User: How does a binder grip a site where greasy side chains lie right beside charged ones? The target is an SCP2 domain-containing protein from Eubacteriales.

Target sequence: MVSSDFASIYKAVRERVSKASFPNLFMATQITIDEAYPMYVRVEEGEAEVAPYEYNDASFYIDAKAADFCRILNGKKSVYDGIADGSVRINGDAQRAIIFVKAVFG

Starting 94-residue minibinder: SEKEFYKLLQSMLSELYEKVSKLYEEEDDLDDEEVKEILEDILDDFLEKMRKKFKDISDEKLKEIYARIIIYLKSMQNDLEKIKAFIKDFLKLN

Backbone model:
């Protein structure tokens, strides 16, 4: 069960990324929680790096409130429902975002 | 069938394209928040129509398709030519 503090969310994202497969993805994303707490995921040639820092010039950006993101991470809400109702906001390179979201949160 | 799925999707996205084109004709003095609200209303209506038409496709697949459309169109909301190109390429119209 993922709690709504940033450290718990960051750990859950890092775990999901470590289990995901990215065979042909080259991207970086910044995930910002509560408009204040950033993390980034960088994927290059199937290898991923996750760190609790901002990323300059990311391919796309994900923004969500901690409570909303926790419901998705705990399987209580589909990430696609979050995108549809605006609780998960994505801006930038749409194709890379779709691939990443499906692999990590789908 | 896969053919029926893409035919229905093509019809729905062509309708969305026309609504977005009309918005662009009217948007010269709209700020970004007003454009976003109008686009969200158009997409909500589109989602309702998709759910009525895609009864034989899993809810998760339908949600994925809708989310993909939202991501693309929100990134291009103030650029009609990019929106036209997206719909064309997404539907393979022409």
């Amino acid at each position: 069960m993922v709690s709504s503090d940033f450290a718990s969310i960051y750990k859950a994202v890092r775990e999901r990324v470590s289990k995901a497969s990215f065979p042909n993805l080259f991207m970086a994303t910044q995930i910002t929680i509560d408009e204040a707490y950033p993390m980034y995921v960088r994927v290059e040639e199937g290898e991923a790096e996750v760190a609790p820092y901002e990323y300059n010039d990311a391919s796309f950006y994900i923004d969500a409130k901690a409570a909303d993101f926790c419901r998705i991470l705990n399987g209580k809400k589909s990430v696609y429902d979050g995108i549809a109702d605006g609780s998960v906001r994505i801006n930038g390179d749409a194709q890379r975002a779709i691939i990443f979201v499906k692999a990590v949160f789908g | 069938s896969e053919k029926e799925f893409y035919k229905l999707l093509q019809s729905m996205l062509s309708e969305l394209y026309e609504k977005v084109s009309k918005l662009y004709e009217e948007e010269d003095d709209l700020d970004d928040e007003e454009v976003k609200e109008i686009l969200e209303d158009i997409l909500d209506d589109f989602l309702e129509k998709m759910r009525k038409k895609f009864k034989d496709i899993s809810d998760e697949k339908l949600k994925e398709i809708y989310a993909r459309i939202i991501i693309y169109l929100k990134s291009m909301q103030n650029d009609l030519e990019k929106i036209k190109a997206f719909i064309k390429d997404f539907l393979k119209l022409n």

Expert: It has to cover the nonpolar surface while leaving nearby charges access to water or a partner. The starting binder uses its third helix: A67 rests against target Y80 and I83, and I71 sits among target I83, I90, A94 and I98. Binder K63 and E64 form salt bridges to target D81 and K102, respectively. All structures here are predicted, and the binding outcomes are computed from them, not measured.

User: Any binding benefit from I71A?

Expert: None. It's a predicted liability. Alanine lacks the reach of isoleucine into the target's hydrophobic patch, which probably leaves a gap. The mutant has no reliably modelled binding position.

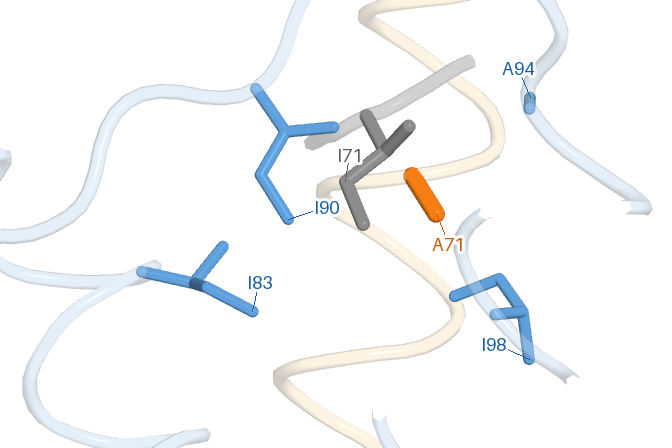
I71A is overlaid on the earlier pose near target I83, I90, A94 and I98, with the old side chain gray, the new one orange and target residues blue. Throughout, dashed lines are the polar contacts of just the one model drawn; the text follows the consensus of the predictions, so the two can differ.

User: Weaker or stronger: the binder with A67N+Y72M?

Expert: Weaker, by prediction, with no dependable pose. Asparagine brings a polar amide to where alanine meets target Y80 and I83, while methionine replaces the ring against target A94. Either could be responsible.

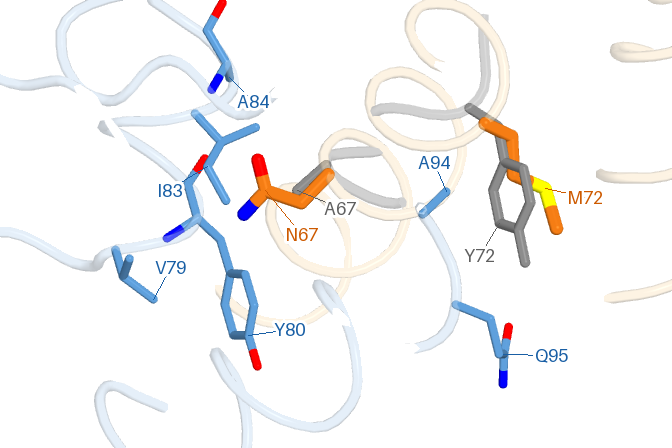
A67N+Y72M is overlaid on the earlier pose beside target Y80, I83 and A94.

User: Up, down, or flat: binding after E64K?

Expert: Far up in the prediction, making this the current lead. Lysine stays against target Y80 but loses the salt bridge to target K102. Binder R51 and S75 gain contacts with target D85 and A94, respectively, while binder E60 leaves target S78 and Y80, and binder I70 leaves target A84. These exchanges don't clearly explain so large a gain.

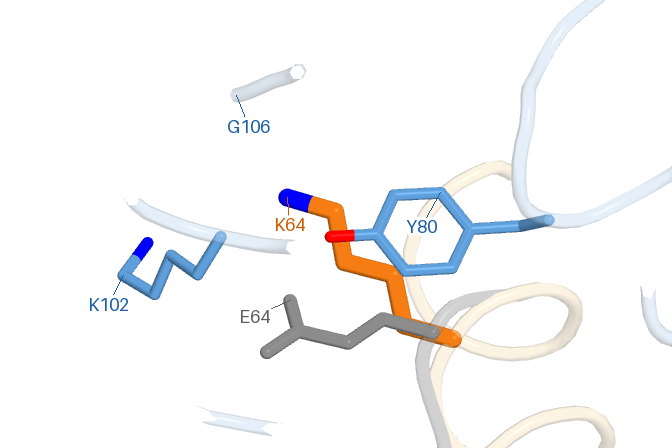
E64K is shown with target Y80 and K102.

User: Does A67L bring any benefit?

Expert: None. It's a severe predicted liability, and the binder's placement becomes uncertain. Alanine fits closely against target Y80 and I83, so leucine probably crowds the helix off that surface.

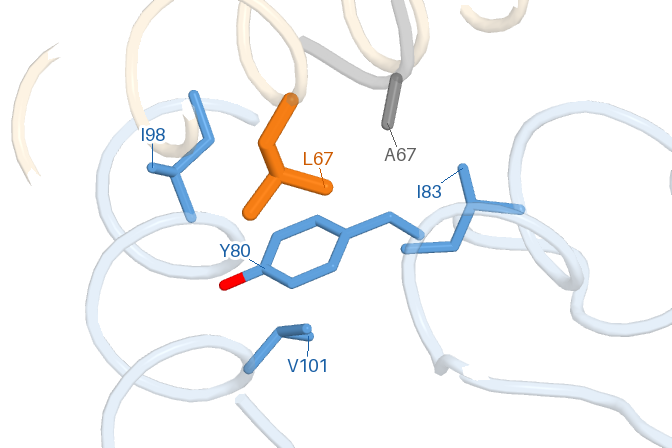
A67L is shown with target Y80, I83, I98 and V101.

User: Weaker or stronger with K63Y?

Expert: Much weaker, as modelled, with no trustworthy pose. Tyrosine cannot replace lysine's salt bridge to target D81, suggesting that positive charge matters here.

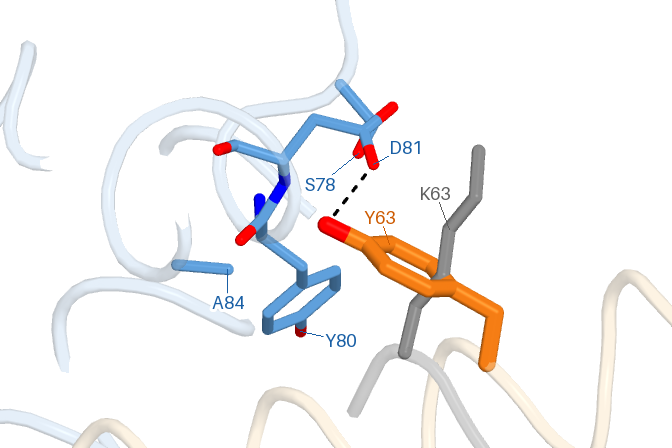
K63Y appears beside target S78, Y80, D81 and A84.

User: Which way does binding go after I71L+Y72Q?

Expert: Sharply down, by prediction. Leucine keeps target I83 and I98 but trades A94 for I90. Glutamine only grazes target A94, where tyrosine covers A94, Q95 and I98. Binder I70 and S75 also lose their contacts with target I83 and A94.

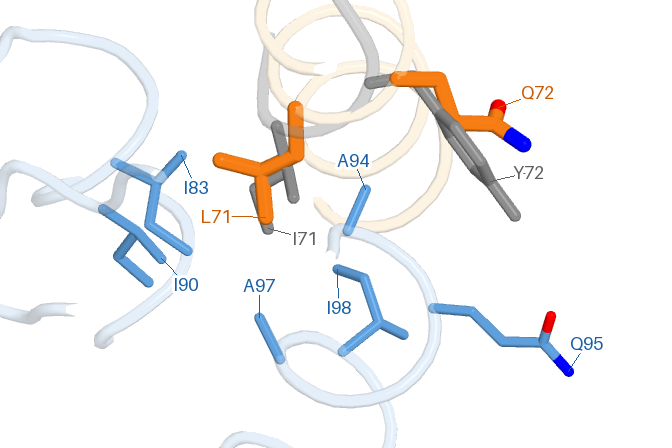
I71L+Y72Q appears among target I83, I90, A94, Q95 and I98.

User: Any benefit from Y72Q alone?

Expert: None, as predicted binding falls. Glutamine merely brushes target A94 and I98, probably lacking the ring's broad face. The loss is smaller than the double mutant's, implying that I71L adds a cost in that pairing.

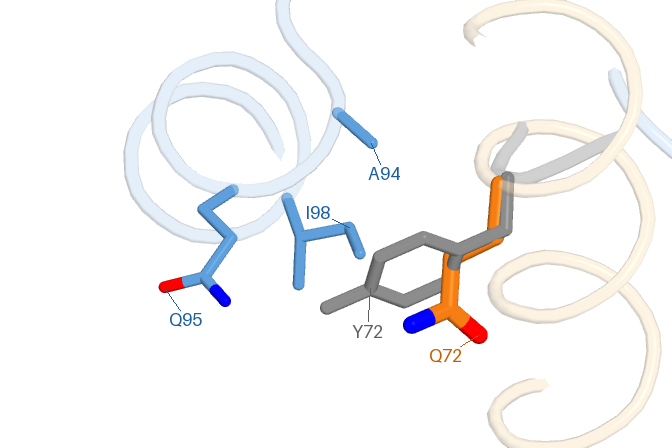
Y72Q is shown with target A94, Q95 and I98.

User: Is the D44E mutant weaker or stronger?

Expert: Neither: the prediction is about the same, so the current lead stays. This second-helix position keeps its negative charge, and neither side chain steadily touches the target.

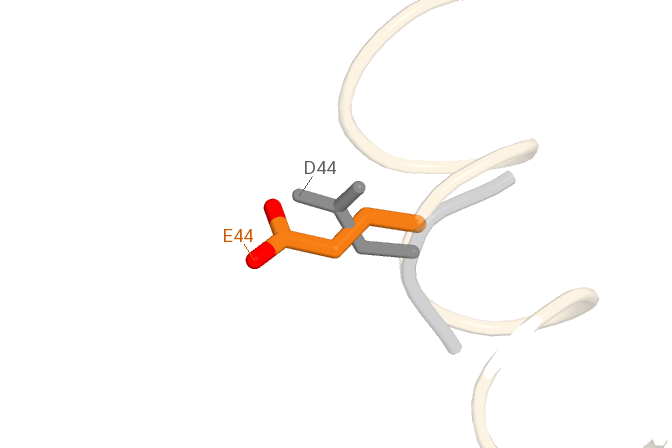
D44E is shown with no target residue close enough to draw.

User: Up, down, or flat after D56K?

Expert: Up, as computed, and D56K joins E64K in the current lead. This loop position has no steady target contact before or after, so contacts don't explain the gain. The charge reversal might act through longer-range electrostatics or the binder's own fold.

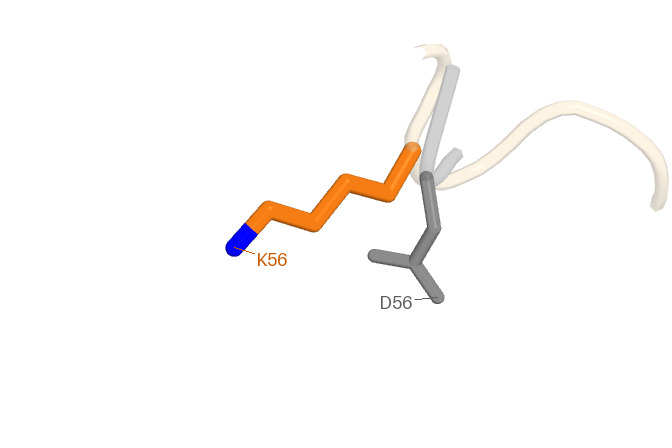
D56K appears with no target residue in drawing range.

User: Any binding benefit from Y66F+I71V?

Expert: None. The pair is a predicted liability. Phenylalanine still meets target A84, valine keeps isoleucine's partners and adds target I90, and binder I70 regains target A84. The shorter valine may fill the patch less snugly, but its effect can't be separated from losing tyrosine's hydroxyl.

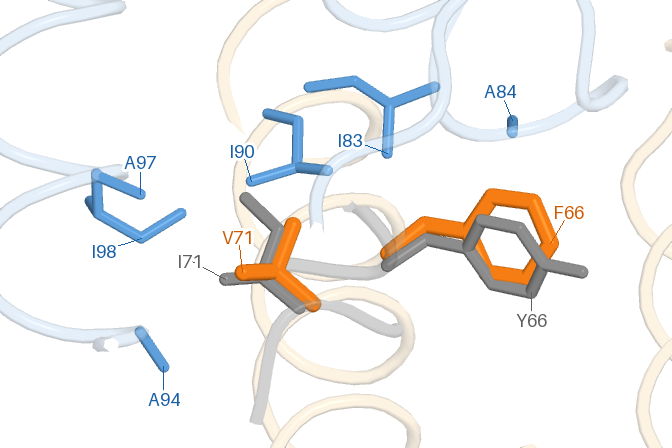
Y66F+I71V is shown with target I83, A84, I90, A94 and I98.

User: Weaker or stronger: the binder with E40R+K64E?

Expert: Stronger, by prediction, and it becomes the current lead, retaining D56K. The restored E64 keeps target Y80 and again pairs with target K102. Binder E60 recovers its hydrogen bond to target S78, while binder S75 leaves target A94. R40, in the binder's second helix, makes no steady target contact. Neither mutation earns the credit alone, and the earlier gain with lysine suggests that the preferred charge at 64 may depend on the rest of the binder.

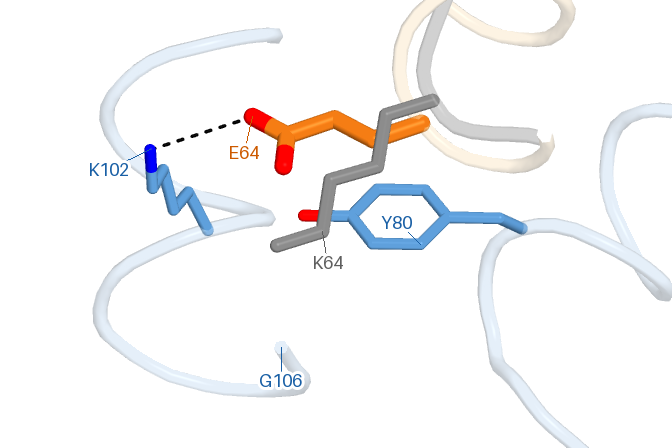
K64E appears beside target Y80 and K102.

User: Does binding rise, fall or hold after E81R?

Expert: It falls steeply in the prediction. Neither residue at this fourth-helix position steadily touches the target, and binder I71 even gains target I90, so the contacts leave the drop unexplained.

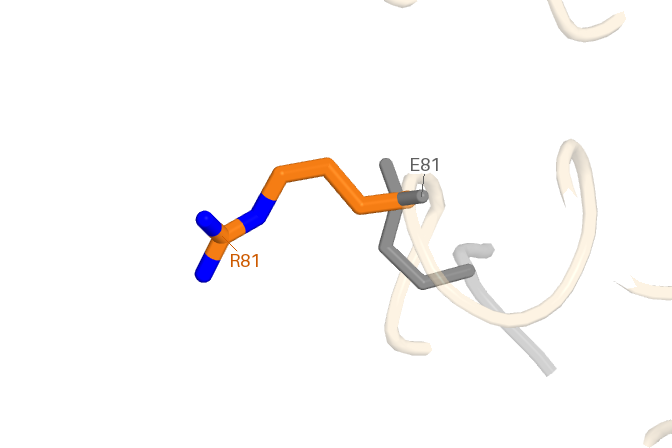
E81R is shown with the old binder overlaid on the new pose and no target residue near enough to draw.

User: Is anything gained from R68Y+I70V?

Expert: No, it's a major predicted liability. Tyrosine keeps arginine's contact with target I98 and hydrogen-bonds to target Y80, while valine still meets target I83. Binder I71 adds target I90. However, target K102 switches from binder E64 to binder E2 and Y6, and binder E60 loses its bond to target S78. The new contacts may come at the price of a less favorable seating.

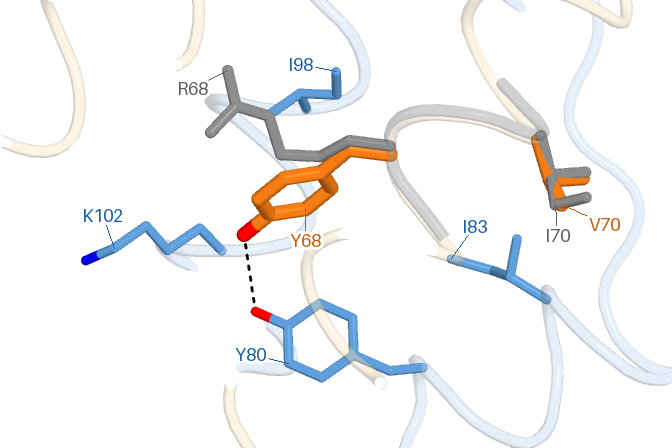
R68Y+I70V is shown with target Y80, I83, I98 and K102.

User: Weaker or stronger with K63R+K74R?

Expert: Weaker, as modelled. Binder R63 preserves the salt bridge to target D81 but loses lysine's close packing there. Binder position 74 only skims the target strand around I90 and N91 either way. Binder I71 and S75 gain target I90 and A94, while binder E60's hydrogen bond disappears. Conserving charge is apparently not enough for this pair.

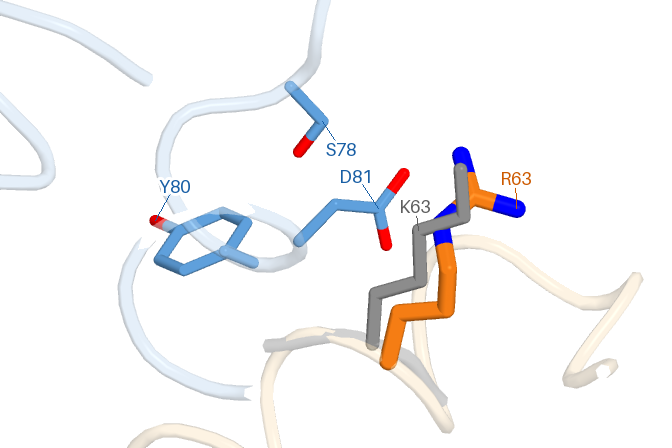
K63R appears beside target S78, Y80 and D81.

User: Up, down, or flat: binding after K63D+R68Q?

Expert: Far down, by prediction, with no convincing pose. Aspartate would face target D81 with a like charge, plausibly turning attraction into repulsion. Replacing the arginine that lies against target I98 may also contribute.

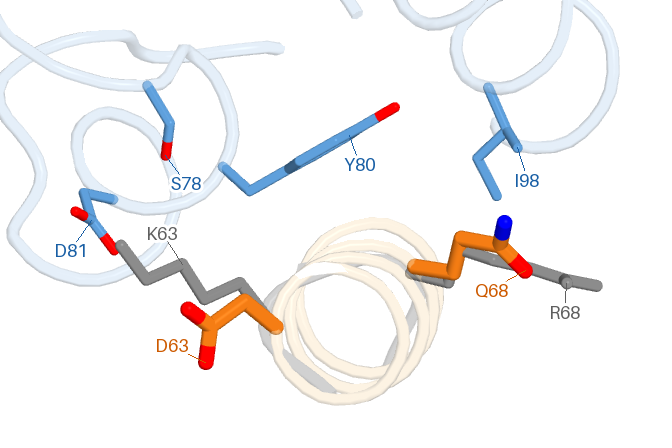
K63D+R68Q is shown with target Y80, D81 and I98.

User: Any benefit from R68Y+L80P?

Expert: None. The predicted loss is large. Tyrosine touches target Y80 as well as I98, and binder I71 adds target I90, but binder E60 loses its hydrogen bond and E64 its packing against target K102. Binder position 80 has no steady target contact either way, though proline could disrupt the fourth helix. The blame can't be assigned to one mutation.

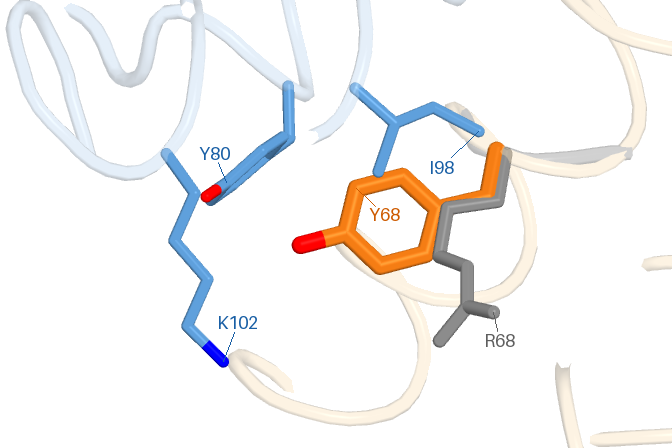
R68Y appears beside target Y80, I98 and K102.

User: Which design comes out best overall?

Expert: The one carrying E40R+D56K, with position 64 back at its original glutamate. It is predicted to bind far better than the start, although neither changed residue steadily touches the target.

Final sequence: SEKEFYKLLQSMLSELYEKVSKLYEEEDDLDDEEVKEILRDILDDFLEKMRKKFKKISDEKLKEIYARIIIYLKSMQNDLEKIKAFIKDFLKLN

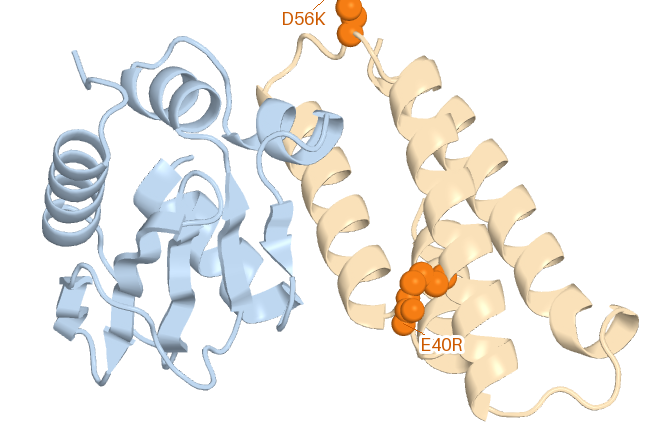
The final complex shows the target in pale blue, the binder in pale orange and side chains that differ from the start as orange spheres.

User: What does this target want from a binder?

Expert: The predictions favor a helix with a closely fitted nonpolar face: small A67 against target Y80 and I83, branched I71 among target I83, A94 and I98, and aromatic Y72 over target A94 and I98. Binder Y66, R68 and I70 extend that face onto target A84, I98 and I83, respectively.

At the rim, they favor lysine at 63 opposite target D81. Binder E60 bonds to target S78 and E64 pairs with target K102, though neither link appears essential. Away from the interface, swapping acid for base is favored at 56, and at 40 in combination, but strongly disfavored at binder position 81.

The predictions argue against enlarging 67, shrinking 71, replacing the ring at 72 with glutamine or removing the positive charge at 63. Tyrosine at 68 and proline in the fourth helix also look risky, though that evidence comes only from double mutants.